# Nanobody recognition of a HicB family antitoxin

The surface this nanobody covers has two parts: a helix with a nonpolar patch beside it, and a long loop rich in lysine and proline. Both belong to the target, a HicB family antitoxin from a toxin-antitoxin system of Betaproteobacteria. All structures and effects on binding described here are computed, and none has been tested by experiment.

Target sequence: MTMKTDEAPAAKPKRTPAKQKPQDKRSLSVRLVEPLHARMIAHCESIGIPASSYIISLIEADLRKQGK

Starting nanobody: EVQLVESGGGLVQPGGSLRLSCAASGFDLKFFFMSWVRQAPGKGLEWIGRIFSEENIRYNPSLQSLVTISRDNSKNTLYLQMNSLRAEDTATYYCARGDDYDDEYDYWGQGTTVTVSS

Predicted starting complex, target first:
Amino acid sequence: MTMKTDEAPAAKPKRTPAKQKPQDKRSLSVRLVEPLHARMIAHCESIGIPASSYIISLIEADLRKQGK
Amino acid sequence: EVQLVESGGGLVQPGGSLRLSCAASGFDLKFFFMSWVRQAPGKGLEWIGRIFSEENIRYNPSLQSLVTISRDNSKNTLYLQMNSLRAEDTATYYCARGDDYDDEYDYWGQGTTVTVSS
């Protein structure tokens, strides 16, 4: 097995301690009928974004449209 | 290939201001939580803040009066504006991409060094 040398060795910073971040997120669970779930996942994969980001962006865009 | 490249560091006098940039490639930064993190010499990591959208920006409470995070999606670039700099702000500054839940970072830049000194 030949190791590649083109990956830059990174002294990646470790995770930040959770205490420094504000606790500013709340969760909601929804159940999607399988055809809708499948269509959403395929779309997100086709454009290379997480499903969570897709959902958040749609909510923000609609609220902005509603003046909220 | 996902890549993050910070720039704009340098030597600055106390009380000064500096704007750092983080150029992203290989992904569209507007679809991800993006954070700024710094590390002073010999110290641990300190989270500065994060942005998902202009309506969704959060800061470390201890730093929020000194920093502003912004982005230019047309340039796929993240910014950190720092004002009223002090010696304790001397650090290497990194941008990082959050994972799906913004709990961990899956990609980091190489960092840019800011030195605040007379």
């Amino acid at each position: 097995m030949t190791m590649k040398t083109d990956e830059a060795p990174a002294a990646k910073p470790k995770r930040t301690p959770a205490k420094q971040k504000p606790q500013d997120k709340r969760s909601l669970s929804v159940r999607l009928v399988e055809p809708l779930h499948a269509r959403m996942i395929a779309h997100c994969e086709s454009i290379g974004i997480p499903a969570s980001s897709y959902i958040i962006s749609l909510i923000e865009a609609d609220l902005r449209k509603q003046g909220k | 290939e996902v890549q993050l490249v910070e720039s704009g560091g340098g030597l600055v006098q106390p009380g000064g201001s500096l704007r750092l940039s983080c150029a992203a490639s290989g992904f569209d930064l507007k679809f991800f939580f993006m954070s700024w993190v710094r590390q002073a010499p010999g110290k641990g990591l300190e989270w500065i803040g994060r942005i998902f959208s202009e309506e969704n920006i959060r800061y470390n409470p201890s730093l929020q009066s000194l920093v502003t995070i912004s982005r230019d999606n047309s340039k796929n670039t993240l910014y950190l504006q720092m004002n009223s700099l002090r010696a304790e702000d001397t650090a290497t500054y990194y941008c990082a991409r959050g994972d799906d839940y913004d709990d961990e970072y899956d990609y980091w830049g190489q960092g840019t060094t800011v030195t605040v000194s007379s």

At the start, the binder's first recognition loop, CDR1, lies against target I49 and P50. CDR2 meets the helix from target S53 to R64 and also reaches target D24, while CDR3 and part of the framework contact the long loop. Each candidate is compared with the parent sequence, the best design up to that point. Mutations are always in the binder, and target residues are marked as such.

## 1. N56D/R58K/E104D/Y105F

In CDR2, N56 grazes target E60, and R58 rests on target P22 and forms a salt bridge with target D24. In CDR3, E104 pairs with target R15, and Y105 hydrogen-bonds to target T16 and K21.

By the model, this candidate is less likely to bind, and it is dropped. It has no reliable pose, so the loss cannot be traced to a particular contact. Even conservative mutations can be costly together.

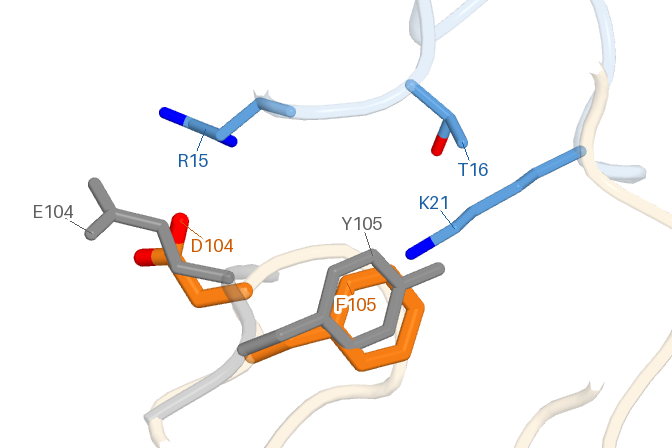
Y105F and E104D are overlaid on the parent pose, with old side chains gray, new ones orange, and target R15, T16 and K21 blue. Only one of the repeated predictions is pictured each time, with dashes for its possible hydrogen bonds; the discussion ignores those that don't recur across predictions.

## 2. Y105F

This mutation removes only the hydroxyl of Y105, the CDR3 residue that hydrogen-bonds to target T16 and K21.

The predicted likelihood of binding is about the same, and the parent sequence stays. F105 merely brushes target P13 and T16, suggesting that the lost hydrogen bonds contribute little overall.

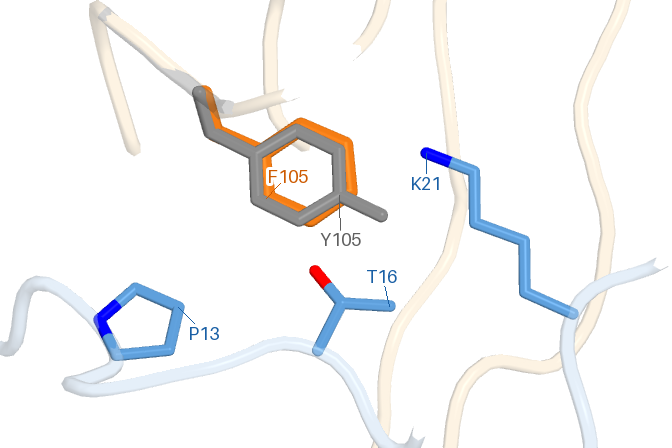
Y105F is shown with target P13, T16 and K21.

## 3. L29F

L29 sits in CDR1 and has no lasting contact with the target.

The model finds the candidate more likely to bind, and L29F enters the parent sequence. F29 has no lasting contact either, but F31 now reaches target S57 and framework L4 meets target T2. The larger side chain may act indirectly, by adjusting how CDR1 sits.

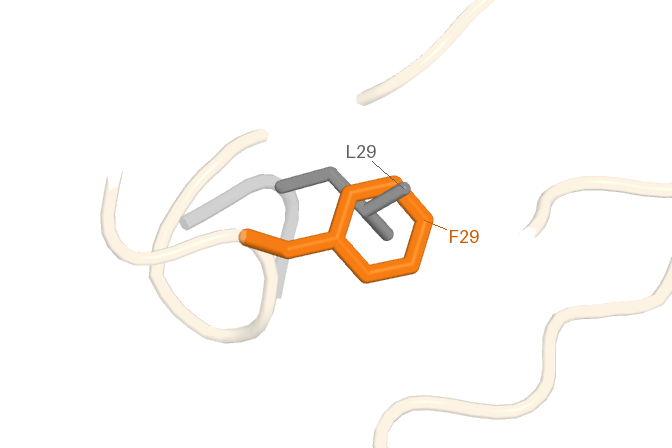
L29F is shown with no target residue near enough to draw.

## 4. F52I/S53M/E55D/Y105F

In CDR2, F52 lies against target S53, I56 and E60. Binder S53 hydrogen-bonds to target E60, and E55 sits near that same acid while pairing with target R64. Y105 in this parent contacts target T5, K14 and R15.

Binding becomes far less likely in the model, and the mutations are discarded. No dependable pose emerges. Disturbing three neighboring contacts with the helix is a plausible cause, though none is tested separately.

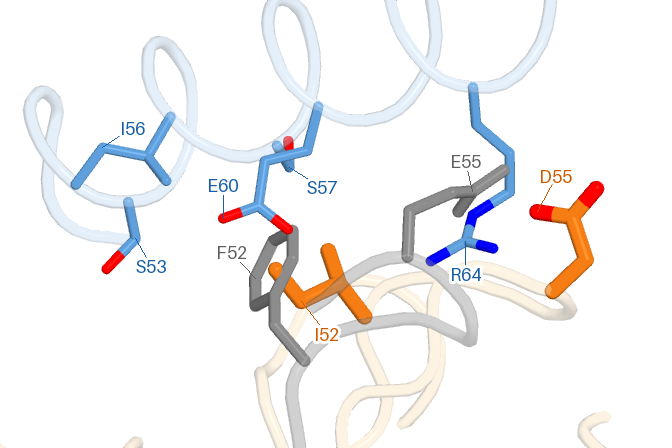
F52I and E55D appear beside target S53, I56, S57, E60 and R64.

## 5. R58N/D102T/E104Y

Three charged side chains become neutral. R58 forms a salt bridge with target D24, while in CDR3, D102 skims target K21 and K25 and E104 pairs with target R15.

The candidate is predicted to be less likely to bind and is set aside. Its placement is uncertain. A poorer charge match to the basic target loop may contribute.

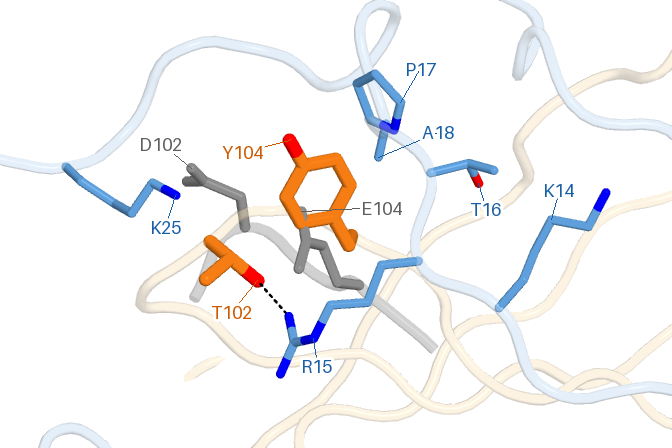
E104Y and D102T are shown with target K14 through A18 and K25.

## 6. D28I/F31Y/F32W/Y59A

In CDR1, D28 grazes target I49, and F32 covers target I49 and P50. F31 touches target I49 and S57, with a backbone hydrogen bond to target S53. Y59 in CDR2 just reaches target P22.

This combination is more likely to bind, by the model, and all four mutations are carried forward. I28 nestles against target I47 and I49, and Y31 adds target Y54 to the existing contacts. W32 and A59 keep their predecessors' partners. Fuller coverage of the nonpolar patch probably helps, but no single mutation can take the credit.

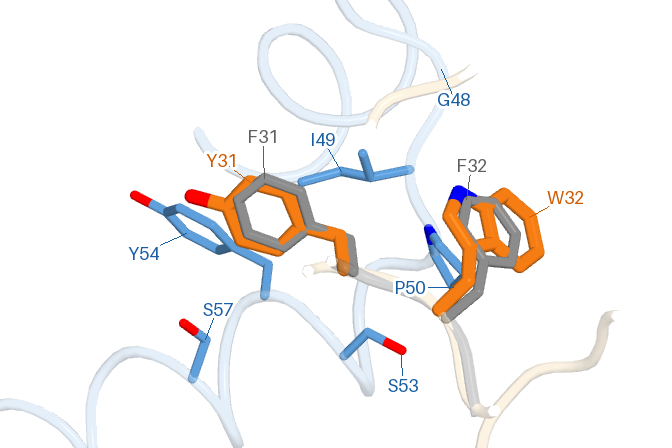
F31Y and F32W are shown with target G48, I49, P50, S53, Y54 and S57.

## 7. Y31T/R58T/D99V

Y31 spans target I49, Y54 and S57, R58 contacts target P22 and D24, and D99 in CDR3 leans on target P50.

The model rates binding far less likely, so the parent sequence stands. The complex has no well-defined arrangement. Threonine may be too short to cover what the ring at position 31 covers, although the other mutations could share the blame.

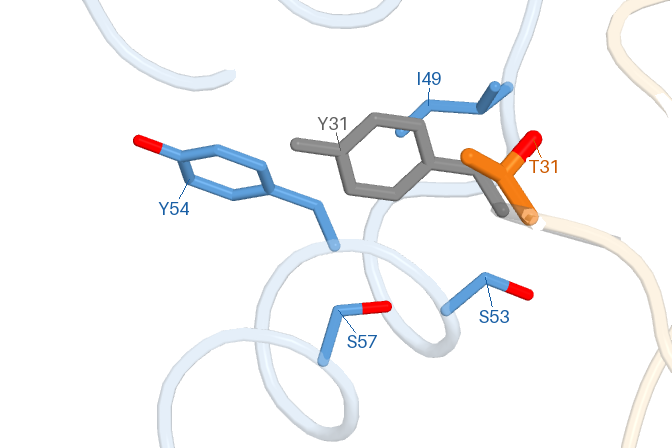
Y31T appears with target I49, Y54, S53 and S57.

## 8. F52T/A59L/D100Y/Y101Q

F52 rests on target S53, I56, S57 and E60, and A59 brushes target P22. In CDR3, D100 hydrogen-bonds to target S52 and, through its backbone, to target K25, which Y101 touches lightly.

Far less likely to bind in the model, this candidate is not kept. Its new contacts cannot be assigned with confidence. Losing the ring against the helix and adding bulk at position 100 are both possible causes.

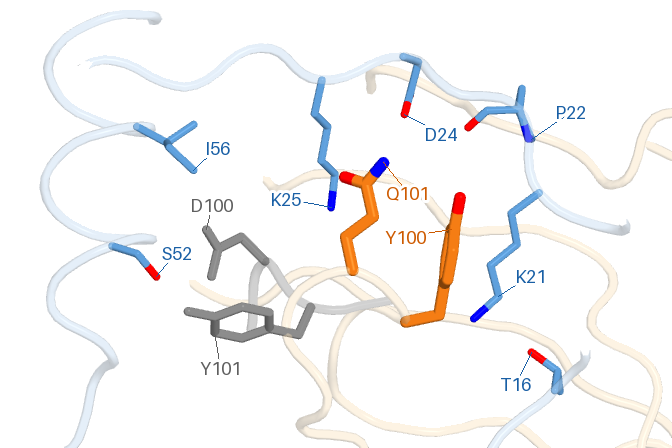
D100Y and Y101Q are overlaid on the parent pose near target K21, D24, K25, S52 and I56.

## 9. Y31I/S53D/R58T/Y101H

Y31 lies across target I49, Y54 and S57, and binder S53 hydrogen-bonds to target E60. R58 pairs with target D24, while Y101 grazes target K25.

The predicted likelihood of binding falls sharply, and the parent sequence is retained. There is no trustworthy pose to inspect. An aspartate at position 53 could repel target E60, perhaps compounding the loss of the ring at 31.

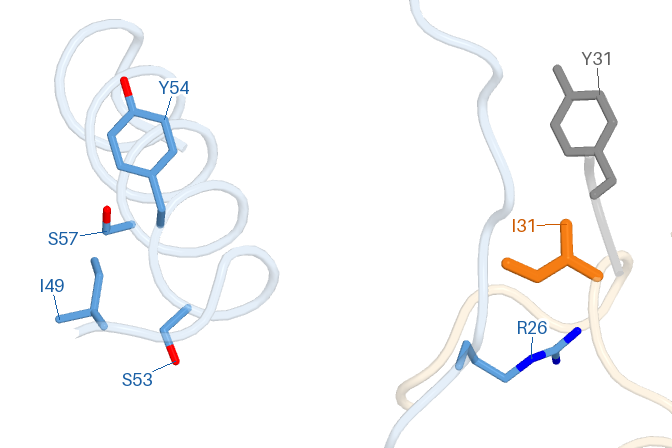
Y31I is shown among target R26, I49, S53, Y54 and S57.

## 10. Y31A/D99N/D100N

Y31 contacts target I49, Y54 and S57, D99 touches target P50, and D100 hydrogen-bonds to target K25 and S52.

According to the model, the candidate is less likely to bind, and it goes no further. A31 keeps target I49 and the backbone bond to target S53, but loses target Y54 and S57. N99 lets go of target P50, and N100 trades target S52 for target I56 and further bonding to target K25. The smaller footprint at position 31 is a reasonable, though unisolated, explanation.

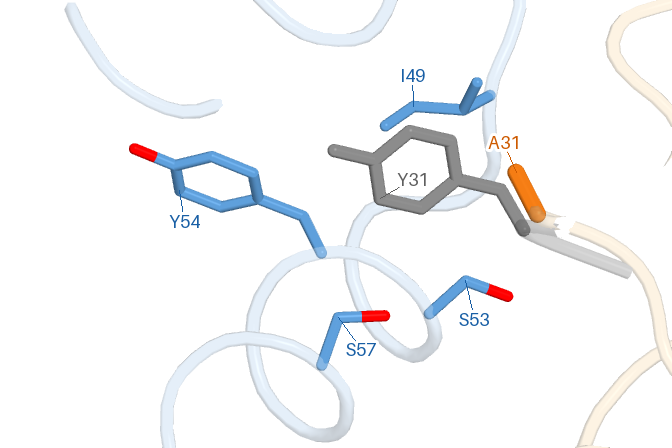
Y31A appears beside target I49, S53, Y54 and S57.

## 11. W32M/E55H/D100L

W32 covers target I49 and P50, E55 pairs with target R64 near target E60, and D100 hydrogen-bonds to target K25 and S52.

These mutations make binding far less likely by the model and are rejected. No clear binding geometry results. Any relief of repulsion from target E60 seems to be outweighed by disruption elsewhere, but all three CDRs change at once.

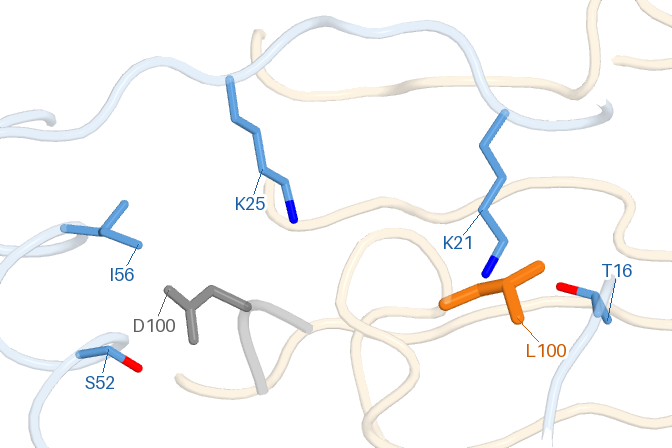
D100L is overlaid on the parent pose with target T16, K21, K25, S52 and I56.

## 12. R58D

This mutation reverses the charge of R58, which lies against target P22 and forms a salt bridge with target D24.

The model finds the candidate about as likely to bind as the parent sequence, which remains in place. The binder shifts, D58 pairs with target K21, and R50 loses its own bridge to target D24. L4 and Y107 gain contact with target T2. With both charges available on the target loop, one set of partners apparently substitutes for another.

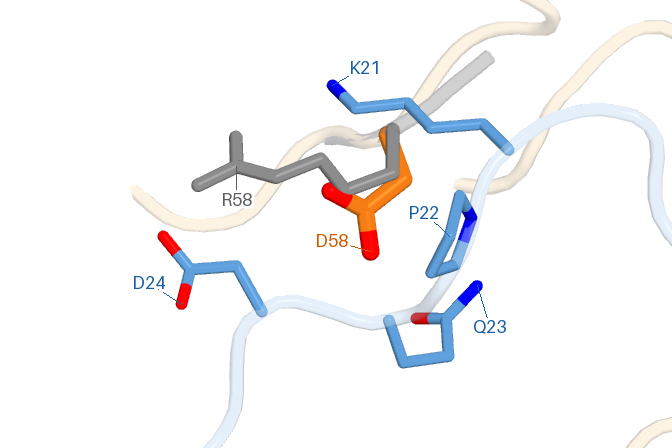
R58D is shown with target K21, P22, Q23 and D24.

## 13. F52N

A small polar amide replaces the CDR2 ring that sits against target S53, I56, S57 and E60.

This change alone leaves the nanobody far less likely to bind in the model, and F52 is retained. The candidate cannot be placed reliably. The ring probably anchors CDR2 by burying part of the helix, which also fits the losses in candidates containing F52I and F52T.

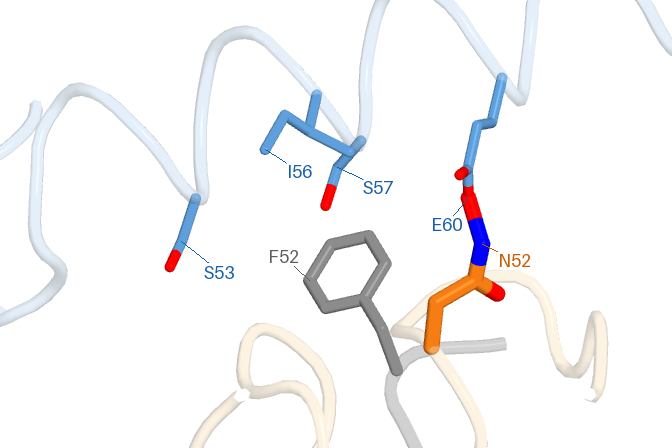
F52N appears with target S53, I56, S57 and E60.

## 14. Y31V/W32R/F52L/D100A

Y31 and W32 cover the patch around target I49, F52 meets the helix around target I56, and D100 hydrogen-bonds to target K25 and S52.

Modeled binding is far less likely, and none of the mutations is adopted. No convincing pose is found. Removing three aromatic side chains plausibly spoils the fit even though two replacements remain nonpolar.

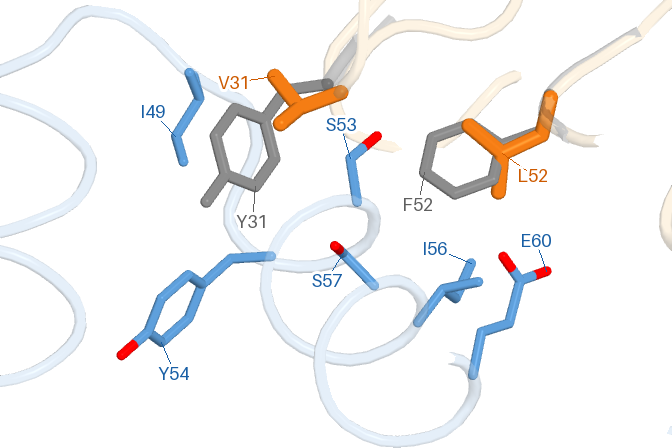
Y31V and F52L are overlaid on the parent pose beside target I49, S53, Y54, I56, S57 and E60.

## 15. F33R/N56R/D103S

F33 in CDR1 touches target I56, N56 in CDR2 skims target E60, and D103 in CDR3 lies against target R15.

The model judges this candidate far less likely to bind, leaving the parent sequence unchanged. Its position on the target is unresolved. Arginine may be poorly suited beside target I56, and the more positive binder may be repelled by the basic loop.

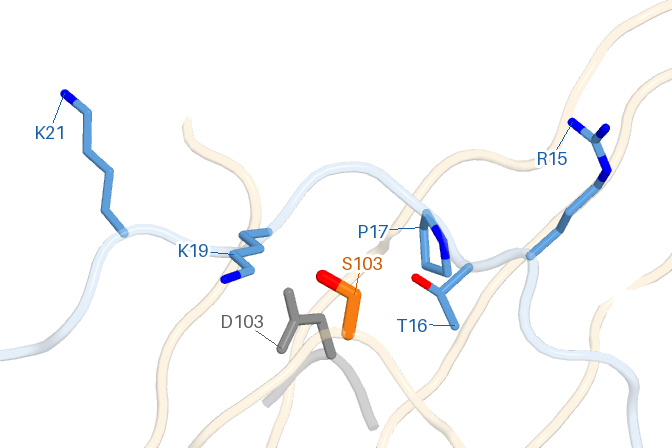
D103S is shown with target R15, T16, P17, K19 and K21.

## 16. R58D/G98S/D99A

R58 contacts target P22 and pairs with target D24. In CDR3, G98 has no persistent target contact, and D99 rests on target P50.

The candidate is more likely to bind, by the model, and becomes the parent sequence. In a shifted pose, D58 touches target P22, hydrogen-bonds to the backbone of target Q23 and pairs with target K25. S98 has no steady partner, A99 stays on target P50, and Y101 settles against target K25, while D100 loses its hydrogen bonds. Since R58D alone changes little, the gain probably comes from the CDR3 mutations or their interplay with it.

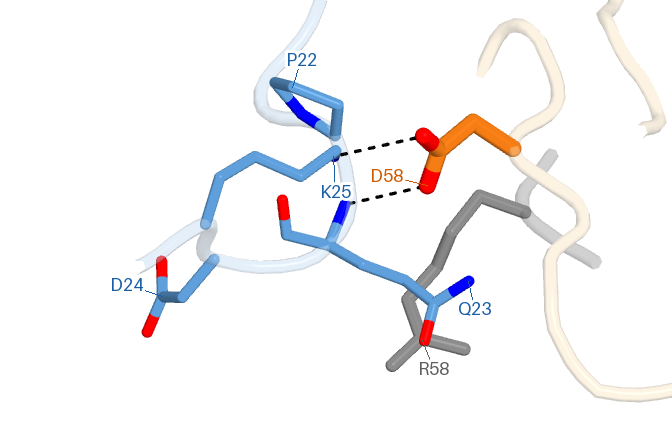
R58D appears beside target P22, Q23, D24 and K25.

## What this target wants from a binder

Candidate 16 is the best design overall, carrying D28I/L29F/F31Y/F32W/R58D/Y59A/G98S/D99A. The model finds it far more likely to bind than the starting nanobody, with moderate confidence in the interface.

Final sequence: EVQLVESGGGLVQPGGSLRLSCAASGFIFKYWFMSWVRQAPGKGLEWIGRIFSEENIDANPSLQSLVTISRDNSKNTLYLQMNSLRAEDTATYYCARSADYDDEYDYWGQGTTVTVSS

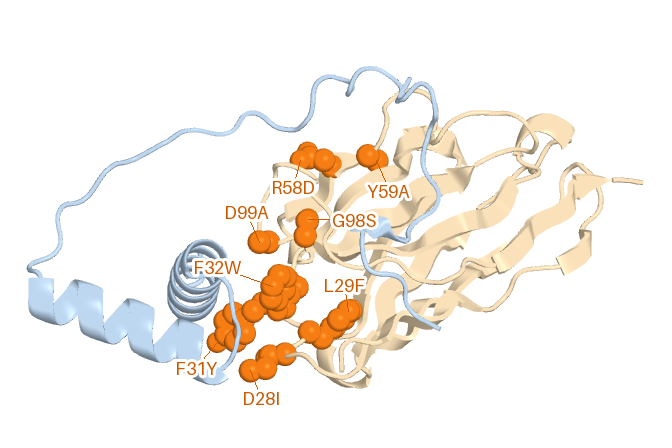
The final complex shows the target in pale blue and the binder in pale orange, with side chains that differ from the start as orange spheres.

The predictions favor broad nonpolar and aromatic contact with the helix and its neighboring patch. The clearest case is F52, beside target I56. In CDR1, I28, Y31, W32 and F33 together cover target I47, I49, P50, Y54 and I56, though their support comes from combined mutations. F29 appears to help indirectly. Along the helix, the favored design keeps a small hydrogen-bond donor at binder position 53 for target E60 and an acid at 55 for target R64.

Polar contacts with the long loop look more interchangeable. Binder position 58 accepts arginine or aspartate, with aspartate favored alongside the small S98 and A99, and the hydroxyl of Y105 is dispensable in the starting design.

Above all, the predictions argue against a small polar residue at binder position 52. More tentatively, they discourage replacing the CDR1 aromatics with smaller or charged side chains, putting an acid at position 53, and stripping the acids at 102 to 104 that face the basic target loop.